Mutations in a minibinder directed at a glyoxalase-like domain protein

The binder covered a surface formed by a short helix of the target, the loop leading into it, the neighbouring strands and a nearby stretch of loop. Aromatic and aliphatic side chains lay there among glutamines and acidic residues. The target was a glyoxalase-like domain protein from Planctomycetota, and the binder was a helical chain of 63 residues. All structures and effects described here were computed by a predictive model and may not match real binding.

Target sequence: MAWQFVGERDITTPRLNLLVIRSEFPVQTVGFYELLGLNFQEEKHGKGPVHWAAEVDSLVIEVYPAQSFEEVDGTTRIGFEVDDVKSVLALLKDQCDVVSNRKQTQWGLRAVVKDPDGRSVELVHEPES

Starting binder sequence: QREIERLIRRRAADLEALADAGDVEAFLRRKAEYWKSFRSRDDKRRFGRRSEDAELQVWRLLR

A model of the two together, with the target as the first chain:
Amino acid sequence: MAWQFVGERDITTPRLNLLVIRSEFPVQTVGFYELLGLNFQEEKHGKGPVHWAAEVDSLVIEVYPAQSFEEVDGTTRIGFEVDDVKSVLALLKDQCDVVSNRKQTQWGLRAVVKDPDGRSVELVHEPES
Amino acid sequence: QREIERLIRRRAADLEALADAGDVEAFLRRKAEYWKSFRSRDDKRRFGRRSEDAELQVWRLLR
């Protein structure tokens, strides 16, 4: 698909601007991501369901209720770069399953946890040079 | 099976009472125990939604 130049911005490399996840436990899920530092607002658009939206830089992350577990997009992995993986894990400690505790990798210190729906959330801190 | 359901129902009612009382600190401590009590995906699917109303009530208090 071809892109046209629009104004002064380079549109040949799109920016991810919206991520919608569906949750069987939307309020618990909102709370989980708020512990990571996100700030959600409760929203409703027209006749759609009540949902929650947070803005992270230029990305909007939305949590929508799922009607059943089958509607949950639980195989999607979401990654966050955080300032301190240890501090974030401490905040999450009793509220999630830790799949992979802190490990040094070629991309920095990394951990993987599960959100309330069982979705994998990767936390990465790249050390400063 | 019936024992597990009764226990989970009791714990959910405790969370509702704490949310109604506005006792946020106690609610958050009890919530962690409640969520950790689900040992299987089936238990979470069957019972995890019970706390959502109380969670929302507390979430709105913190705004």

The starting binder met the target through its second helix (A32, W35 and K36), its third helix (contacts from R41 to R60) and the terminal R63. Each trial introduced binder mutations into the baseline, the best design up to that point.

Trial 1 introduced Q1S/G48R/E55A/W59R, and the model's estimate of binding moved downward relative to the baseline. The variant could not be placed reliably on the target. In the baseline, W59 had lain against target V30, E34, F40, E42 and W52 and hydrogen-bonded to E34, while G48 and E55 met target Q28 and Q1 made no lasting contact. Arginine would cover that partly nonpolar patch less well than a broad indole ring, although the four mutations could not be separated.

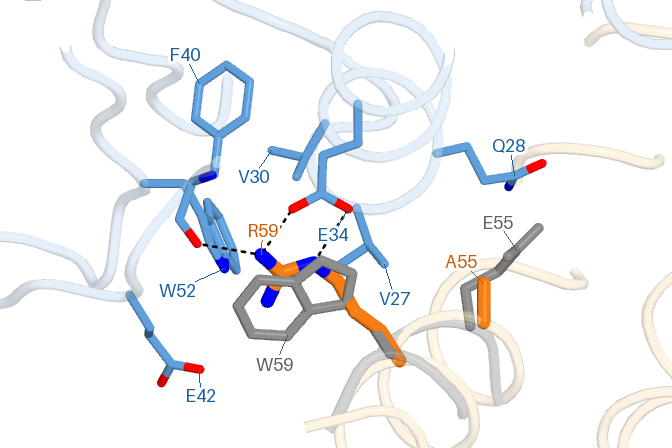
W59R and E55A near target V27, Q28, E34, F40 and W52, with old side chains in gray, new ones in orange and target residues in blue. Each close-up shows one of several predicted models, with close polar atoms joined by dashes; the text counts only contacts that most of the models share.

In trial 2, once W35F/R41F/R45F/R49L was made, the predicted interaction was severely undermined. No dependable pose emerged. W35 had rested on target F25, Q28 and P116, R41 and R45 on target F69, and R49 had formed a salt bridge with target E24. Replacing three arginines with nonpolar residues may have been costly beside an acidic surface.

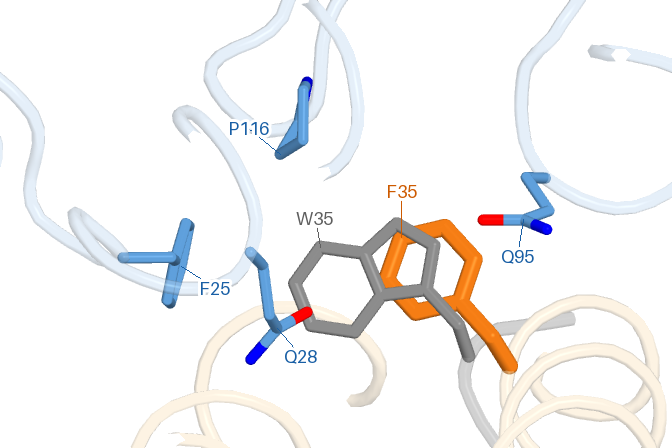
W35F with target F25, Q28, Q95 and P116.

In trial 3, the W35N variant ranked far below the baseline for predicted binding. Its position on the target was uncertain. Asparagine is small and polar and could hardly reproduce the packing of tryptophan against target F25, Q28 and P116, which suggested that position 35 needed nonpolar bulk.

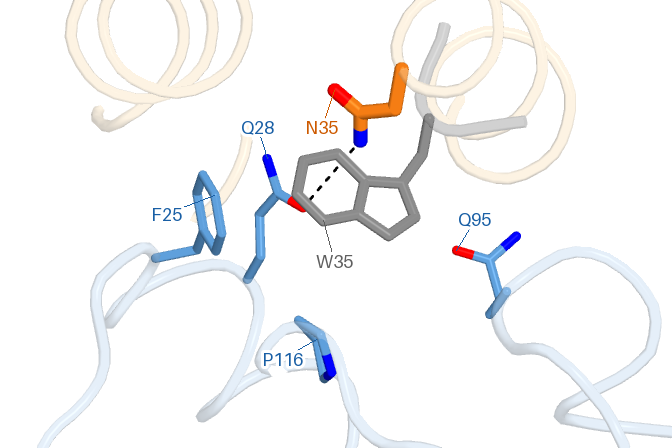
W35N with target F25, Q28, Q95 and P116.

Trial 4 tested G48R alone, and modelled binding moved upward. Glycine had offered only a backbone hydrogen bond to target Q28. Arginine kept that bond, laid its long side chain against target F25, Q28 and P116, and hydrogen-bonded to the backbone of target Q95. Binder W35 gave up its contacts with F25, Q28 and P116 and settled against target D94, Q95 and C96. The gain probably came from covering both patches at once. G48R was carried into the baseline.

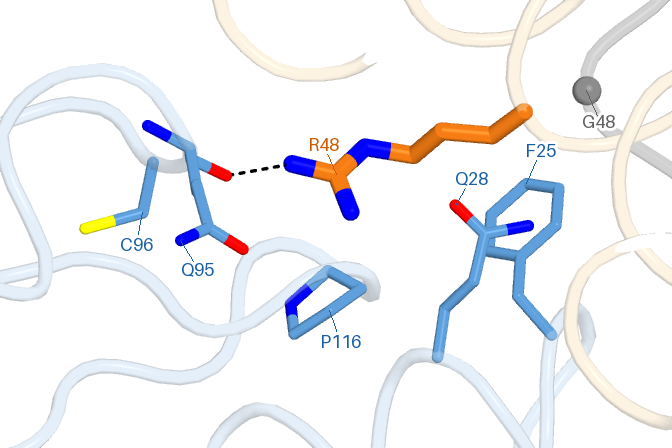
G48R with target F25, Q28, Q95, C96 and P116.

With R48K/R49H/E52H/R63K in trial 5, the expected interaction was greatly weakened. The model did not settle on a binding mode. E52 had packed against target F25 and V27 and hydrogen-bonded to the V27 backbone and to Q28, an arrangement that histidine would struggle to copy. R49H also removed a full positive charge beside target E24, while the two lysines kept the charge of the arginines they replaced. No single cause could be assigned.

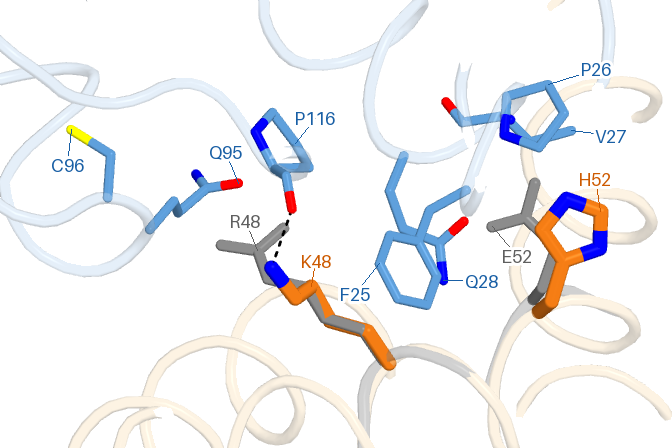
R48K and E52H with target F25, V27, Q28, Q95 and P116.

In trial 6, the R63K variant ranked about level with the baseline for predicted binding and was not retained. Lysine preserved the salt bridge to target E34 and the hydrogen bond to the backbone of target F40, and added a hydrogen bond to target N39. Either basic residue appeared adequate at the end of the chain.

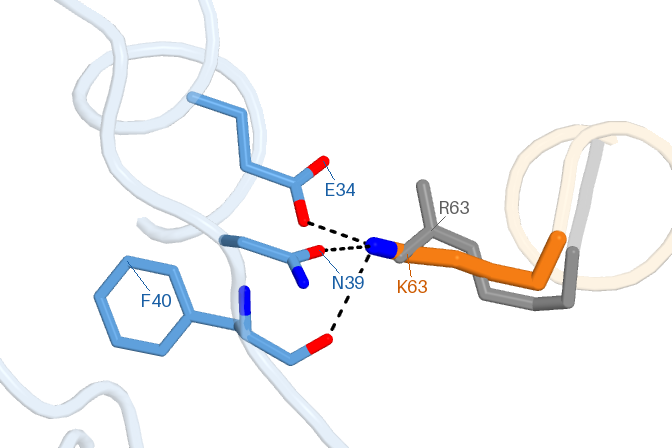
R63K with target E34, N39 and F40.

Trial 7 combined R49E/E52V/E55K/R63K, and computed binding fell steeply. The resulting complex was too uncertain to interpret. R49E put a negative charge where arginine had paired with target E24, E52V removed the carboxylate that bonded to target V27 and Q28, and E55K reversed the charge beside Q28. Since R63K had been neutral alone, these three were the likelier causes.

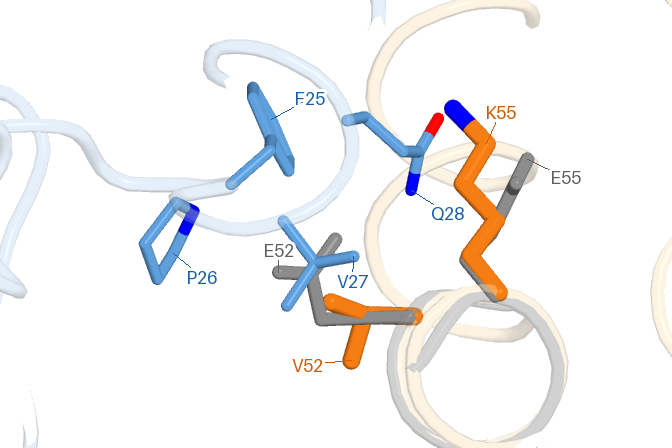
E52V and E55K with target F25, P26, V27 and Q28.

After K31E/R48S/E52Q/R63G was made in trial 8, the modelled interaction was badly undermined. There was no credible pose. K31 had only grazed target Q95, but serine was too short to replace the packing of R48, and glycine could not pair with target E34. E52Q kept the shape of glutamate while removing its charge, which may also have contributed.

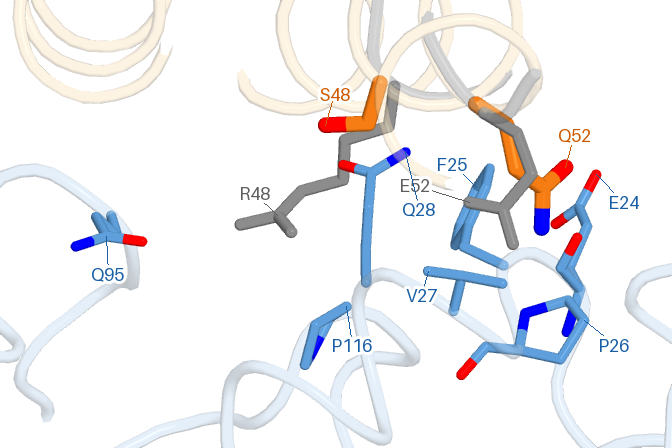
R48S and E52Q with target E24, F25, V27, Q28 and P116.

In trial 9, the W35F/R48Y/S51T/E55A variant ranked higher than the baseline for predicted binding. Y48 took over the packing against target F25, Q28 and P116 and kept the backbone bond to Q28, though the bond to Q95 was lost. A flat ring plausibly suited the phenylalanine and proline of this patch. F35 stayed on target Q95 and C96, a smaller footprint than that of tryptophan.

T51 hydrogen-bonded to target Q28, which serine had only brushed, whereas A55 made lighter contact than glutamate had. Elsewhere, binder K31 gained a hydrogen bond to Q28, K44 paired with target D97, and E52 exchanged its bond to the Q28 side chain for one to the backbone. All four mutations entered the baseline, and none could be credited individually.

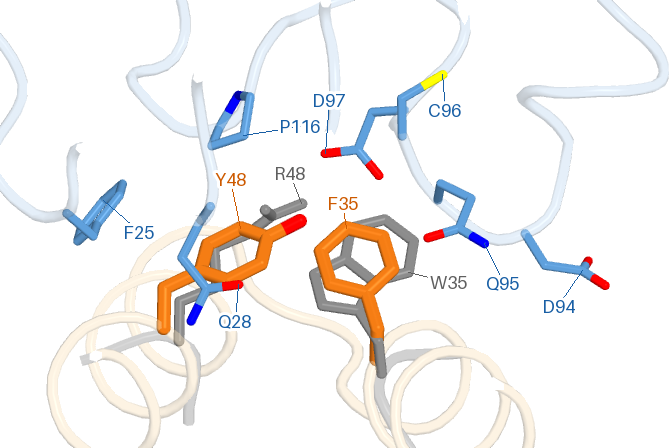
R48Y and W35F with target F25, Q28, Q95, C96 and P116.

Trial 10 introduced F35L/K44D/R49K/E52L, and predicted binding dropped sharply. The binder had no well-defined placement. K44D set an acid against target D97 in place of a salt bridge, E52L removed hydrogen bonds to the target backbone, and F35L took the ring away from target Q95 and C96. R49 had made only marginal contact in this baseline.

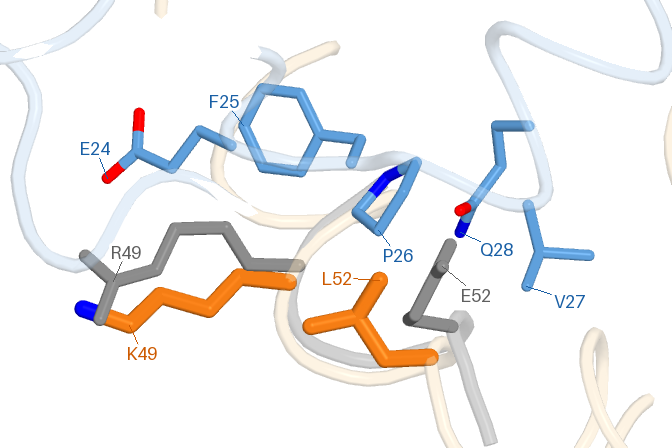
E52L and R49K with target E24, F25, V27 and Q28.

With L56A in trial 11, the modelled interaction was essentially preserved. Alanine still touched target V27, so the larger leucine seemed dispensable. Binder K31, E52 and A55 gained contacts with target Q28, while W59 lost its packing on target F40. The baseline kept L56.

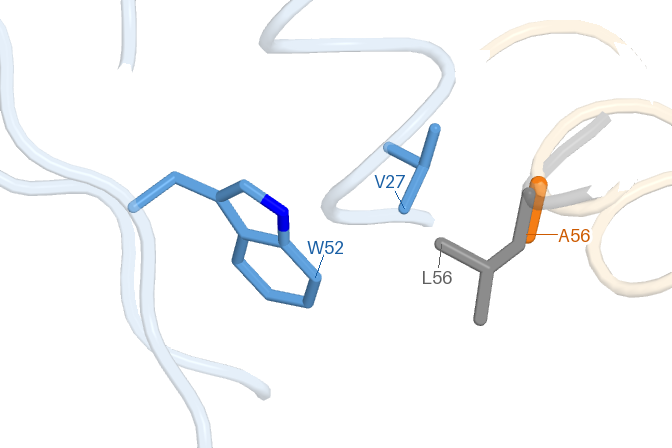
L56A with target V27 and W52.

In trial 12, the F35V/K44Q/E52A/R63K variant ranked much lower than the baseline for expected binding. No trustworthy complex was obtained. Valine offered less surface to target Q95 and C96, glutamine could not form the salt bridge to target D97, and alanine could not bond to the backbone of target V27 and Q28. Any of these losses could have mattered.

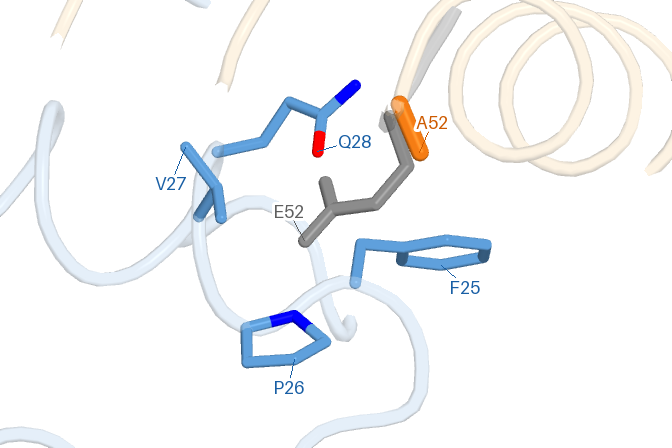
E52A with target F25, P26, V27 and Q28.

Trial 13 tested L28K in the binder's second helix, and the model's estimate of binding rose. Neither leucine nor lysine made a persistent contact with the target. Binder K31 and A55 gained packing on target Q28 and E52 regained a hydrogen bond to it, but the same changes had brought no benefit in trial 11, so the contacts did not explain the result. An added positive charge may have suited the acidic target. L28K was carried forward.

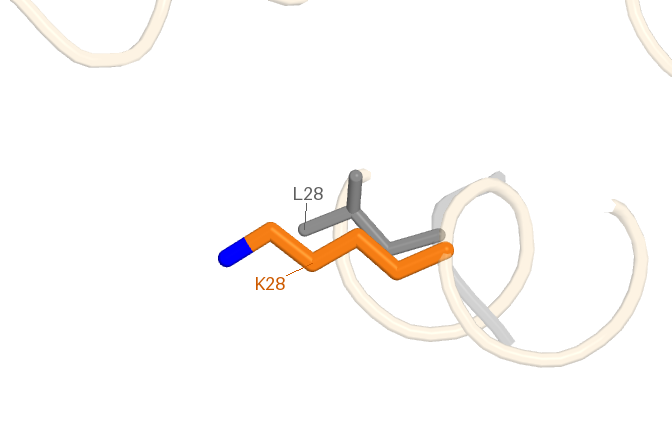
L28K on the binder, with no target residue near enough to be drawn.

Once K31I/A32S/L56S/W59Y was made in trial 14, the predicted interaction was heavily undermined. The pose could not be established. Isoleucine could not keep the hydrogen bond from K31 to target Q28, and the serines replaced nonpolar contacts with target D94 and V27. Tyrosine, though aromatic, may have been too narrow for the patch that W59 spanned, but that mutation was not tested alone.

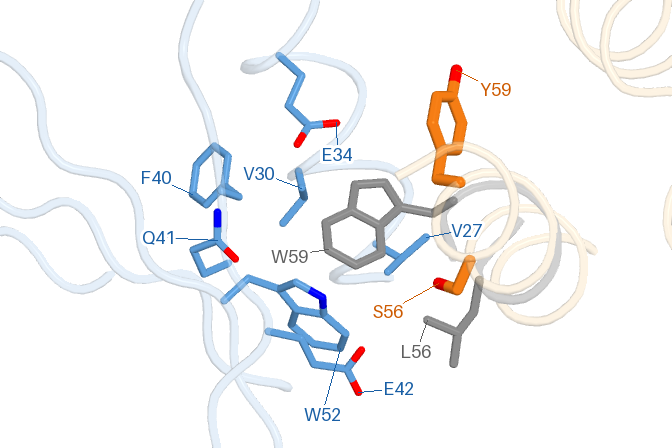
W59Y and L56S with target V27, V30, E34, F40, E42 and W52.

In trial 15, the R41Q variant ranked about equally with the baseline for modelled binding and was not adopted. The salt bridge from R41 to target D97 became a hydrogen bond. A neutral polar partner apparently sufficed, perhaps because binder K44 also paired with D97.

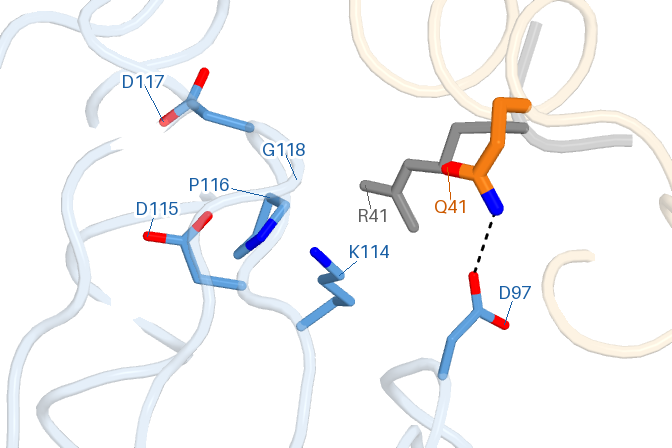
R41Q with target D97, K114, D115, P116 and D117.

Trial 16 introduced A55Q, and computed binding moved far downward. Where alanine had simply rested on target Q28, glutamine hydrogen-bonded to it and also reached target V27, but the pose shifted. Binder K31 lost its bond to Q28, F35 moved from target Q95 and C96 to F25 and Q28, and R41 formed a salt bridge with target E24. The new local contacts thus seemed to come at the expense of the wider fit. Size alone was an incomplete explanation, since earlier baselines had accommodated glutamate here, albeit with different neighbours.

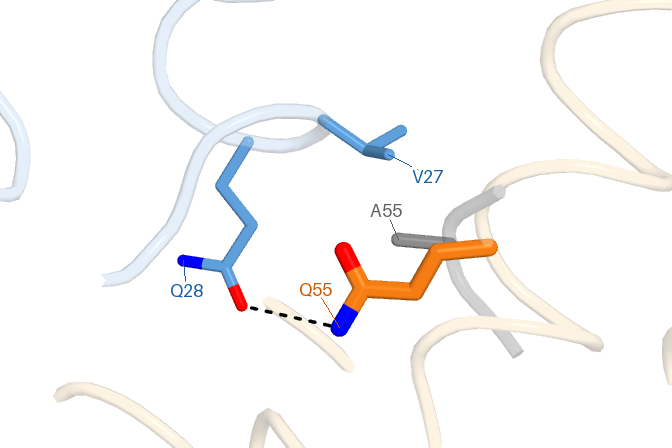
A55Q with target V27 and Q28.

With E52A alone in trial 17, the expected interaction was drastically weakened. The model no longer found a convincing pose. Glutamate had packed on target F25 and V27 and hydrogen-bonded to the backbone of V27 and Q28 and to the Q28 side chain. Backbone NH groups at the start of a helix lack partners within it, and a carboxylate is well suited to cap them. Loss of this cap probably explained the result and may have contributed in the earlier variants that replaced E52.

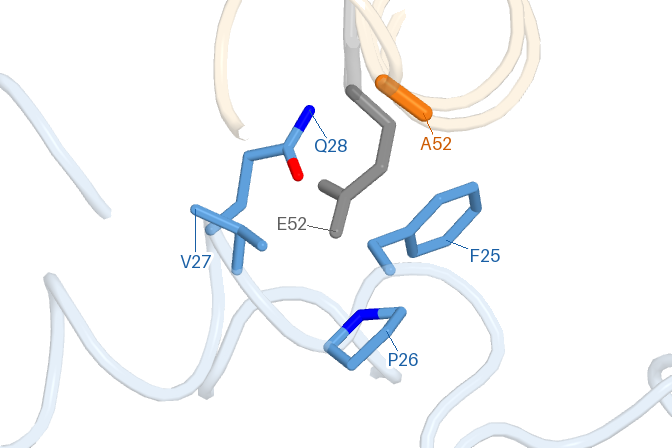
E52A with target F25, P26, V27 and Q28.

In trial 18, the R60K variant ranked roughly alongside the baseline for predicted binding and was not kept. The salt bridge to target E42 dwindled to a glancing contact, suggesting that this peripheral pair contributed little.

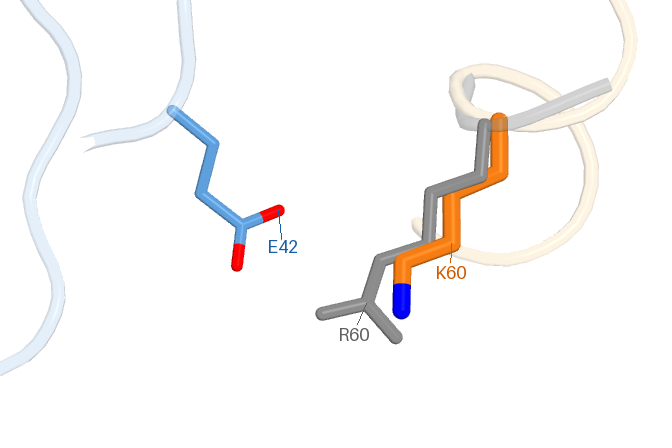
R60K with target E42.

Trial 19 combined F35H/T51N/E52Q/R60K, and modelled binding declined greatly. The placement was again unreliable. Histidine put a more polar ring against target D94, Q95 and C96, asparagine altered a hydrogen-bonding partner of target Q28, and glutamine removed the charge from the helix cap. R60K had been neutral alone, but the other three effects could not be disentangled.

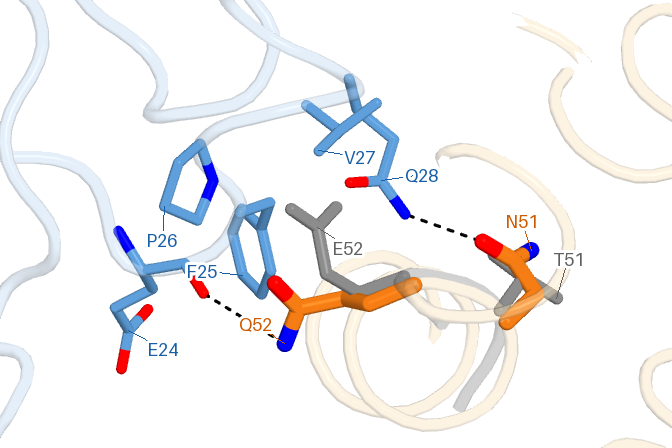
E52Q and T51N with target E24, F25, V27 and Q28.

The best design overall came from trial 13 and differed from the start by L28K/W35F/G48Y/S51T/E55A. It ranked far above the starting binder for predicted binding, and its interface was modelled with confidence.

Final binder sequence: QREIERLIRRRAADLEALADAGDVEAFKRRKAEYFKSFRSRDDKRRFYRRTEDAALQVWRLLR

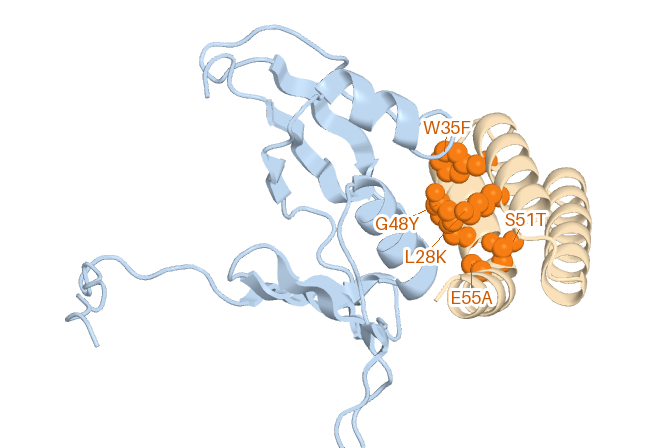
The whole final complex, with the target in pale blue, the binder in pale orange and side chains that differ from the start as orange spheres.

Taken together, the predictions favored an interface centred on target F25, V27 and Q28. Binder position 52 called for glutamate to cap the target helix, and every variant that replaced it fared far worse. Position 48 did best with a large side chain, arginine or tyrosine, lying over target F25 and P116, and position 35 with tryptophan or phenylalanine beside target Q95 and C96. K31 and T51 supplied hydrogen bonds to target Q28, and W59 covered the patch around target V30, F40 and W52, although these positions were changed only in combination with others.

Around this core, the predictions favored basic residues facing target E24, D94 and D97, and lysine at binder position 28, while tolerating R41Q, L56A, R60K and R63K individually. They argued against removing the carboxylate at position 52, placing a small polar residue at 35 or exchanging alanine for glutamine at 55, and, less directly, against setting acidic side chains opposite the target's own.